Client: One loop arginine stands out at this site, with three acidic side chains and an asparagine from the binder gathered around it. The target is an N-acetyltransferase domain-containing protein, and the binder is a helical minibinder of 70 residues.

Target sequence: MQRQVMIKQLSSVEDNIEELTDLLVDVVNDGASIGFLPPLTKEESRAYWDGVIQEDVRCLVIIENERVAGTVQLHVCMKKNGLHRAEIAKLMIHPSARRRGYGRKLLDAAETCAREDKRTLIVLDTRDGDPSNLLYQSHGYLFAGQIPYYARSETGELDATNYYYKLLK

Starting binder: HLTAREIELLEEAIEILDNAVELYEDYDYFVKKNSNPNSPRYKRFIKRFYRDRKSIIERAKDLIEKIKAL

Folding the sequences together gives this model.
């Protein structure tokens, strides 16, 4: 039984740094393909989060009972011919908080954030064969194409990524 | 008219059913796309699948008891 769930955009990681550090470590060491290889140390994770808030990044967190349960980033395009575009990146749900609809809630919040920033095209990619492909498809994202040999896995093999897009109205 | 309690139980039931559908659709997709059951990725997925299935069953049994107590 859940008490309280909220989503907020971070202007700084300071208040959440310890939980964000643990979130990334736990997610990467559980096998997520989000740009890191296991094992990921807390020092490496903290260094990443210390640099995440930038002019072109909107970092959203979902908080369950005052603890960070997941996060997503919206990266807005700063090129003059791409000001309508944004990318969703680093969507992650803590392994202990799965199956509570938080991935969908974070996607909804990211899309709202994109609309507020006048972005009408969202792009993203995810590792082929992960259930996240179904998440994006069910949330109205359209398959754009696959790039093989895109990201190294923990076993040393190169995994394909699937690119998706969504036009916001 | 449904009472506030009955509405709460229906909402809980919908959540459990949605989780169950999601879990098995994820399973079907994953096993279709991942053919090596000995890989660490596959083993972690299967371990999570059984953990989540057990949780859903427990929640469903608990909800059945709550409904029977009306």

Consultant: That is the target's Arg99, met by the binder's Asn19, Glu22 and Asp26 on the first helix and Asp52 on the second. All structures and binding outcomes discussed here come from computation rather than measurement.

Client: The starting binder is our working design. What if its Glu15 goes to Tyr and Arg44 to Asn? Glu15 has no lasting contact, while Arg44, on the second helix, hydrogen-bonds to the target's Asp30 backbone and pairs with its Glu154.

Consultant: The mutant is predicted to diminish binding and is set aside. Tyr15 reaches target Arg99 and Arg100, but Asn44 only grazes Asp30. Losing the salt bridge probably outweighs the gains.

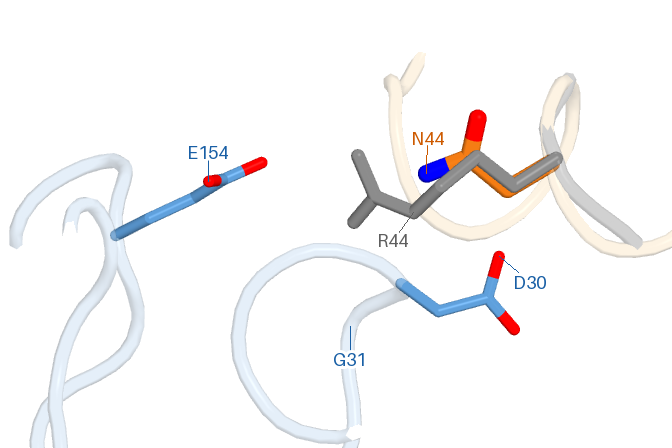
Arg44 to Asn, with the old side chain gray, the new one orange, and target Asp30, Gly31 and Glu154 blue. In every panel, a dashed line is a polar contact in that particular model; a bond that most other predictions lack is treated as absent in the text.

Client: Take Asp26 to Ala, Tyr29 to Ser and Lys33 to Thr, along the first helix. On the target, Asp26 meets Arg99 and Pro131, Tyr29 covers Gly129, Asp130, Asn133 and Leu134, and Lys33 pairs with Asp128.

Consultant: That is computed to be very unfavorable. No reliable bound arrangement emerges, plausibly because the smaller side chains give up both charge pairing and broad aromatic packing.

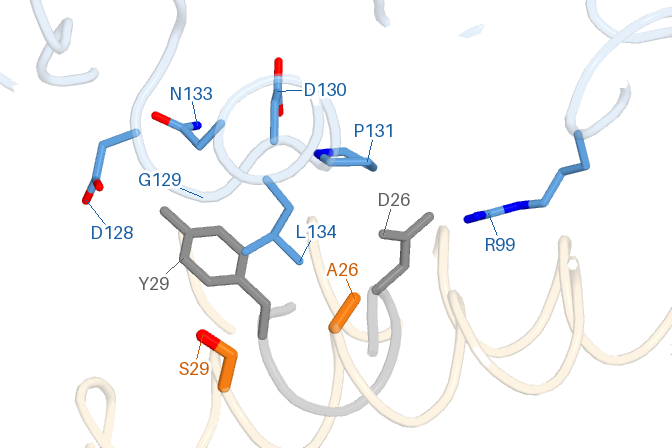
Tyr29 to Ser and Asp26 to Ala, with target Arg99, Gly129, Pro131 and Leu134.

Client: And Glu22 to Tyr, Asp26 to Leu and Tyr29 to Ser? Both acids pair with target Arg99, and Tyr29 lies against the target's Gly129 loop.

Consultant: Binding is predicted to diminish sharply, and the binder's placement becomes uncertain. Uncharged bulk seems a poor substitute for acids beside an arginine, although losing Tyr29 could matter as much.

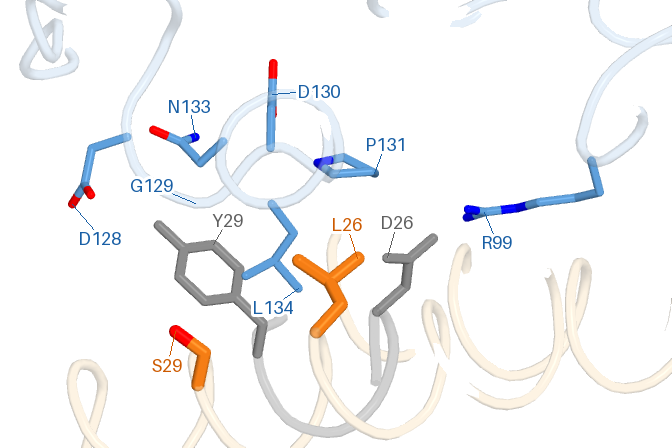
Tyr29 to Ser and Asp26 to Leu, near target Arg99, Gly129, Pro131 and Leu134.

Client: What about Leu23 to Asp, Asp26 to Gln and Arg41 to Tyr? Leu23 brushes target Arg99, Asp26 pairs with it, and Arg41, on the second helix, contacts target Arg127, Asp128 and Asp130.

Consultant: This is predicted to be very harmful, with no trustworthy complex to inspect. Removing the salt bridges of Asp26 and Arg41 is a possible cause.

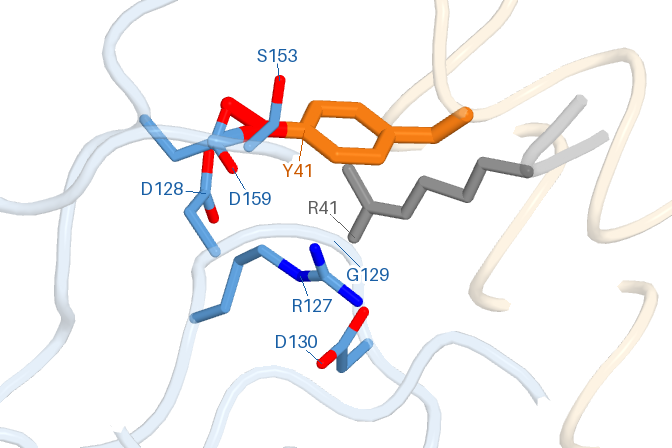
Arg41 to Tyr, with target Arg127, Asp128, Asp130 and Asp159.

Client: Suppose Glu25 goes to Arg and Tyr27 to Lys, on the first helix. Glu25 skims target Leu134, and Tyr27 has no regular partner.

Consultant: The pair is predicted to boost binding and joins the working design. Neither position gains contacts, but binder Glu22 now pairs with target Arg104, and Tyr29 hydrogen-bonds to the target's Gly129 backbone. The benefit may be indirect.

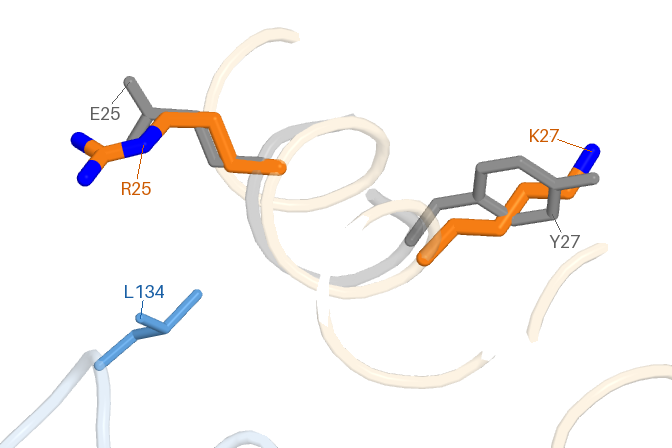
Glu25 to Arg and Tyr27 to Lys, with target Leu134.

Client: How do Leu10 to Ile, Asp52 to Glu and Lys54 to Ala fare? Only Asp52 touches the target, at Arg99.

Consultant: They are computed to be neutral and are not kept. Glu52 pairs with both target Arg98 and Arg99, but binder Tyr29 and Arg48 lose hydrogen bonds to the target backbone, perhaps cancelling the gain.

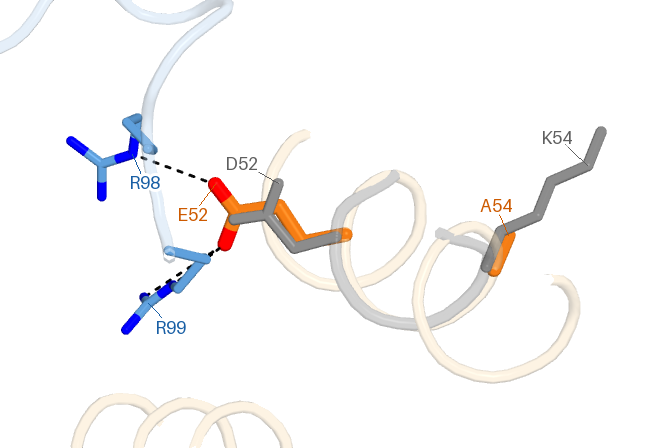
Asp52 to Glu and Lys54 to Ala, with target Arg98 and Arg99.

Client: Consider Lys33 to Glu, Phe45 to Ser and Asp52 to Leu. Lys33 pairs with target Asp128, Phe45 grazes target Pro131, and Asp52 pairs with target Arg99.

Consultant: Together they are computed to be strongly unfavorable, leaving no dependable placement. Glu33 would presumably repel target Asp128, and leucine cannot form a salt bridge.

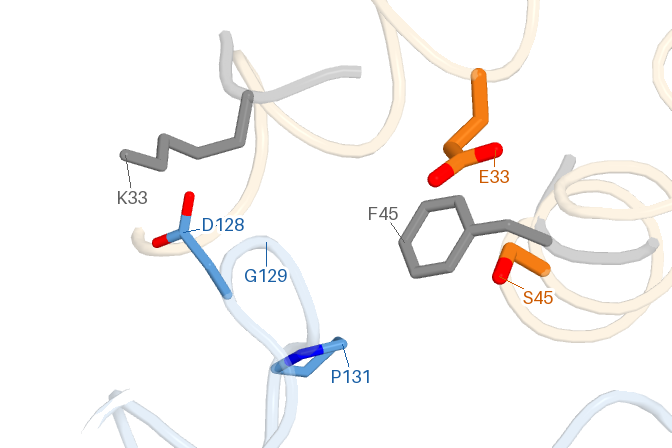
Lys33 to Glu and Phe45 to Ser, overlaid on the earlier design's pose, with target Asp128, Gly129 and Pro131.

Client: What of Phe30 to Tyr, Arg44 to Lys and Phe45 to Ala? Both rings lightly touch target Pro131, and Arg44 contacts target Asp30 and Glu154.

Consultant: The mutant is predicted to diminish binding greatly, and its geometry is unresolved. Alanine may leave a gap by the proline, or lysine may not reproduce arginine's contacts. The effects cannot be separated.

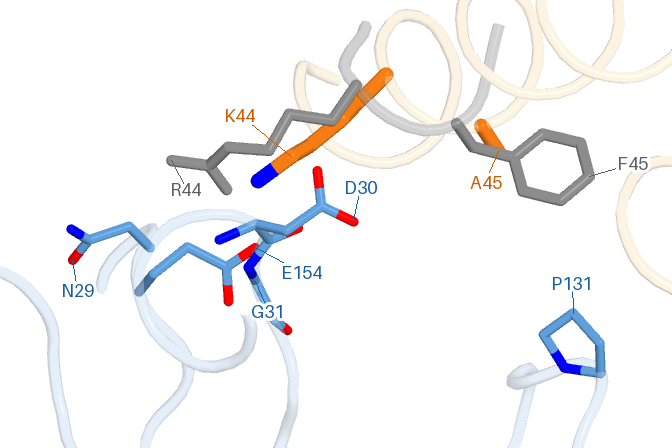
Arg44 to Lys and Phe45 to Ala, with target Asp30, Pro131 and Glu154.

Client: Then Arg44 to Gly with Ile46 to Met? Arg44 has those same partners, and Ile46 has none.

Consultant: That is predicted to be harmful. Neither new residue engages the target, and although binder Arg48 settles against target Asp30, this apparently cannot replace the bridge to Glu154.

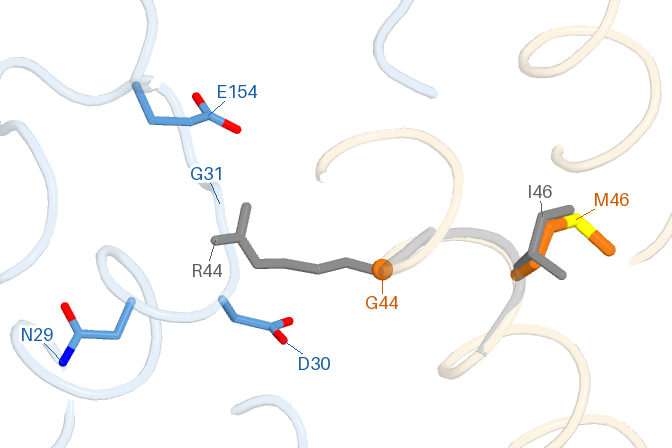
Arg44 to Gly and Ile46 to Met, with target Asp30, Gly31 and Glu154.

Client: What if Arg44 to Gly comes with Asn19 to Gln and Glu22 to Tyr? Asn19 hydrogen-bonds to the target's Arg99 backbone, and Glu22 pairs with its Arg104.

Consultant: This combination is computed to be highly unfavorable. Gln19 keeps the hydrogen bond, but Tyr22 merely rests on target Arg104, and Gly44 has no partner. Giving up a second salt bridge likely deepens the loss.

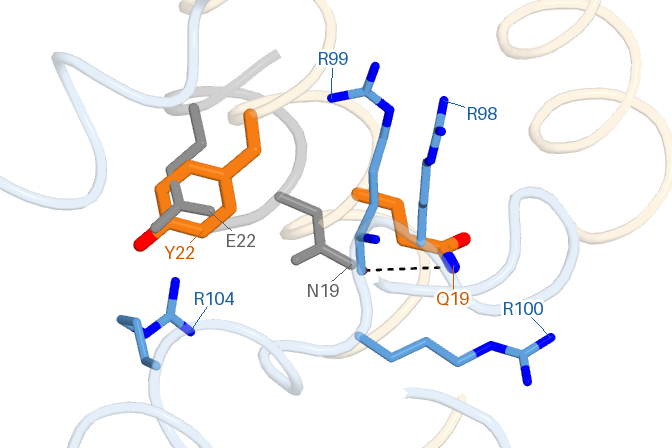
Asn19 to Gln and Glu22 to Tyr, with target Arg99 and Arg104.

Client: On the second helix, take Phe45 to Tyr, Asp52 to Glu and Ser55 to Asp. Phe45 skims target Pro131, Asp52 pairs with target Arg99, and Ser55 has no stable contact.

Consultant: These are predicted to be helpful, and all enter the working design. Tyr45 sits against target Pro131, Glu52 lies along Arg98 and Arg99, and Asp55 just reaches Arg100. Binder Arg59 also gains a hydrogen bond to the Arg99 backbone. Closer packing and added negative charge near arginines may both contribute.

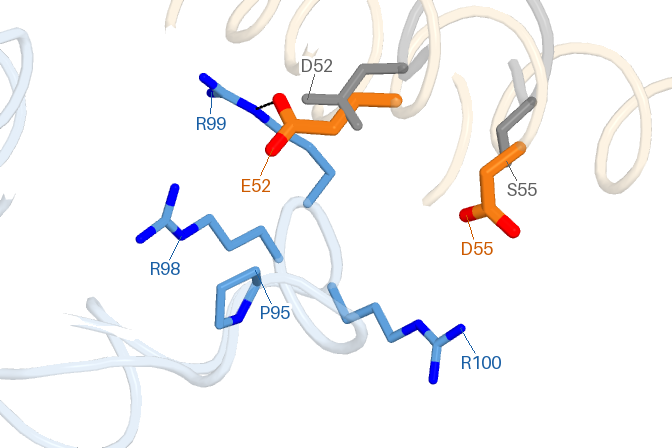
Asp52 to Glu and Ser55 to Asp, with target Arg98, Arg99 and Arg100.

Client: How about Val21 to Gly, Lys33 to Met and Tyr50 to Lys? Only Lys33 meets the target, pairing with Asp128 and resting on Gly129.

Consultant: The set is computed to be favorable and is carried forward. Met33 stays on target Gly129 without the salt bridge, while binder Glu52 gains one with target Arg98. Position 33 apparently needs no positive charge, though the contacts do not single out the helpful mutation.

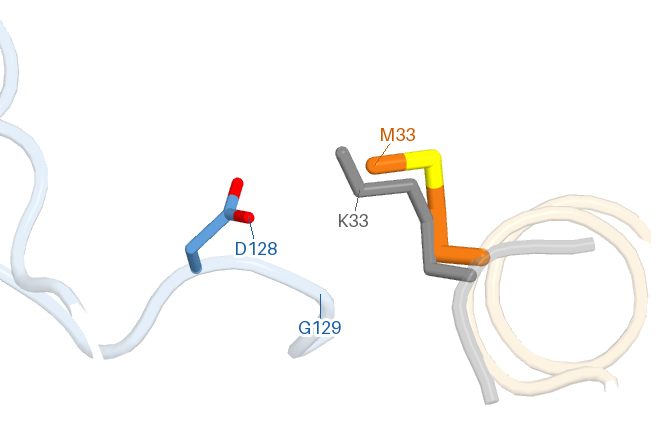
Lys33 to Met, with target Asp128 and Gly129.

Client: And Asp26 to Asn, Arg51 to Tyr and Arg59 to Lys? On the target, Asp26 contacts Arg99 and Pro131, Arg51 brushes Pro95, and Arg59 bonds to the Arg99 backbone.

Consultant: They are predicted to diminish binding severely. Asn26 retains only target Pro131, and Tyr51 and Lys59 make no lasting contact. Since asparagine resembles aspartate in size, the missing charge is a likely culprit, alongside the lost Arg59 hydrogen bond.

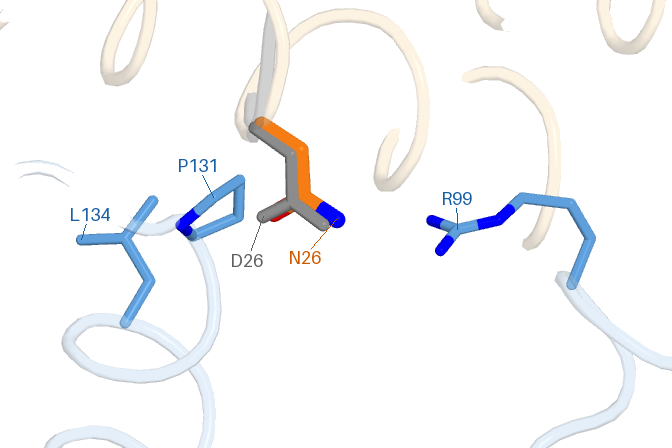
Asp26 to Asn, with target Arg99, Pro131 and Leu134.

Client: What happens with Leu17 to Ile and Ile46 to Met, one on each helix? Neither engages the target.

Consultant: They are predicted to be harmless but bring no gain, so the working design stands. Both replacements remain off the interface, which probably explains it.

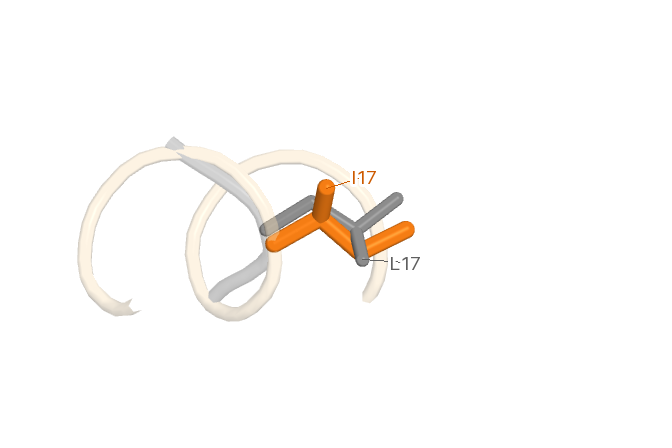
Leu17 to Ile, with no target residue near enough to draw.

Client: And Leu10 to Ile, Leu17 to Ile and Ile56 to Leu? Of these, only Ile56 touches the target, at Arg99.

Consultant: Predicted binding is essentially unchanged, and nothing is adopted. Leu56 leans on the same arginine, suggesting that either hydrophobic shape serves.

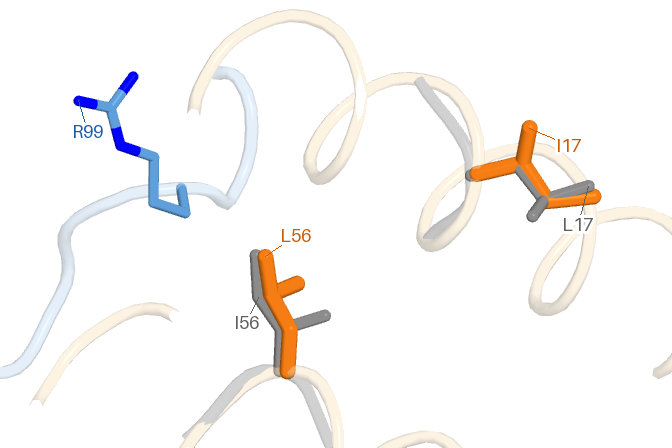
Ile56 to Leu and Leu17 to Ile, with target Arg99.

Client: Suppose Arg5 goes to Ile and Arg48 to Glu. Arg5 has no partner, while Arg48 lies against target Arg98, close to its positive charge and that of Arg99.

Consultant: The mutant is computed to be neutral and is not retained. Glu48 pairs with target Arg98 but sits near target Asp30, so it may exchange one repulsion for another.

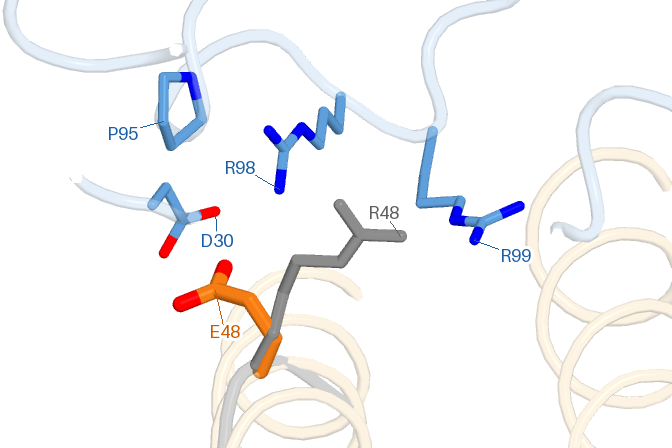
Arg48 to Glu, with target Asp30, Pro95, Arg98 and Arg99.

Client: What about Val31 to Lys and Glu52 back to Asp? Val31 is off the interface, and Glu52 pairs with target Arg98 and Arg99.

Consultant: This is predicted to make little difference, so the working design stays. Asp52 keeps both salt bridges, implying that charge matters more than length here.

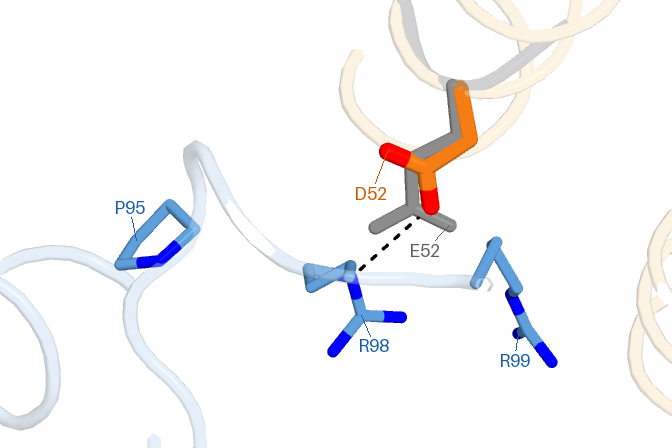
Glu52 to Asp, with target Pro95, Arg98 and Arg99.

Client: Consider Asn19 to Gln and Arg59 to Tyr. Asn19 rests on target Arg99, and Arg59 bonds to that residue's backbone, near target Arg3 and Arg100.

Consultant: The pair is computed to be unfavorable. Gln19 gains a hydrogen bond to the Arg99 backbone, but Tyr59 loses its own and only grazes target Arg3. That loss may dominate, though neither mutation is seen alone.

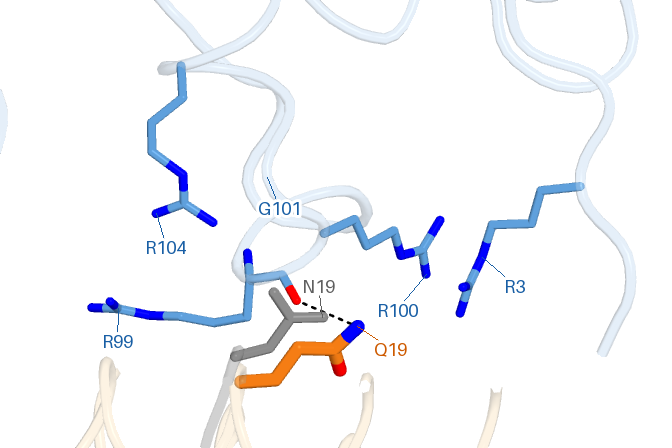
Asn19 to Gln, with target Arg3, Arg99, Arg100 and Arg104.

Client: How do Asn34 to Arg, Arg41 to Lys and Arg44 to Tyr fare? Asn34, in the binder's loop, bonds to the target's Gly129 backbone. Arg41 pairs with target Asp159, and Arg44 with target Glu154.

Consultant: They are predicted to be very harmful. Arg34 pairs with target Asp130 and Lys41 with target Glu157 and Asp159, but both lie near the target's positive Arg127. Tyr44 hydrogen-bonds to target Asp30 and loses Glu154. The new contacts apparently cannot offset the lost ones and the crowded charge.

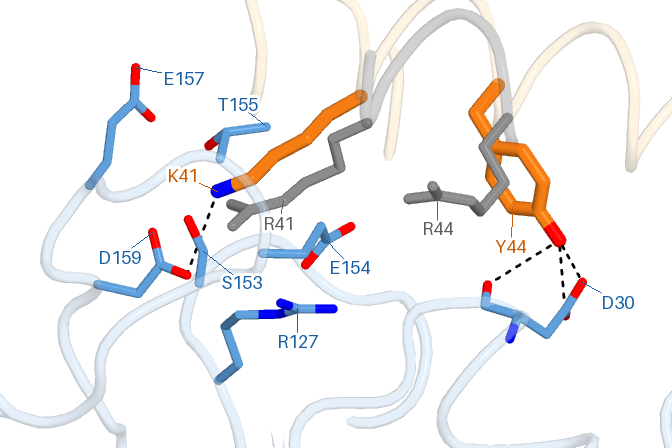
Arg41 to Lys and Arg44 to Tyr, with target Asp30, Arg127, Glu154 and Asp159.

Client: Which design comes out best overall?

Consultant: It is the working design carrying Val21 to Gly, Glu25 to Arg, Tyr27 to Lys, Lys33 to Met, Phe45 to Tyr, Tyr50 to Lys, Asp52 to Glu and Ser55 to Asp. It is computed to be far more favorable than the start, with a confidently modelled interface.

Final binder: HLTAREIELLEEAIEILDNAGELYRDKDYFVKMNSNPNSPRYKRYIKRFKRERKDIIERAKDLIEKIKAL

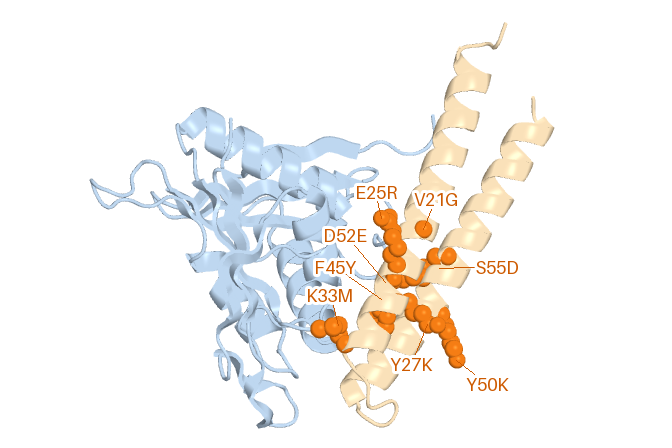
The final complex, with the target pale blue, the binder pale orange, and side chains that differ from the start as orange spheres.

Client: So what does this target want from a binder?

Consultant: The predictions favor acids around target Arg99 and the nearby Arg98 and Arg104, supplied by binder Glu22, Asp26 and either Glu or Asp at 52. Binder Asn19, Leu23 and Ile or Leu at 56 pack around Arg99, while Arg59 bonds to its backbone.

Around target Gly129 and Pro131, they favor the binder's aromatic Tyr29, Phe30 and Tyr45, with Met33 for packing and Asn34 for a backbone hydrogen bond. The target's acidic Glu154 and Asp159 suit binder Arg44 and Arg41, while binder position 48, between opposite charges, tolerates Arg or Glu.

They disfavor replacing Asp26 or Arg44, since every mutant that does so is predicted to bind less well, and they argue against shrinking the aromatic residues or giving up Arg59. Because the mutations come in groups, these patterns are firmer than the verdict on any single substitution.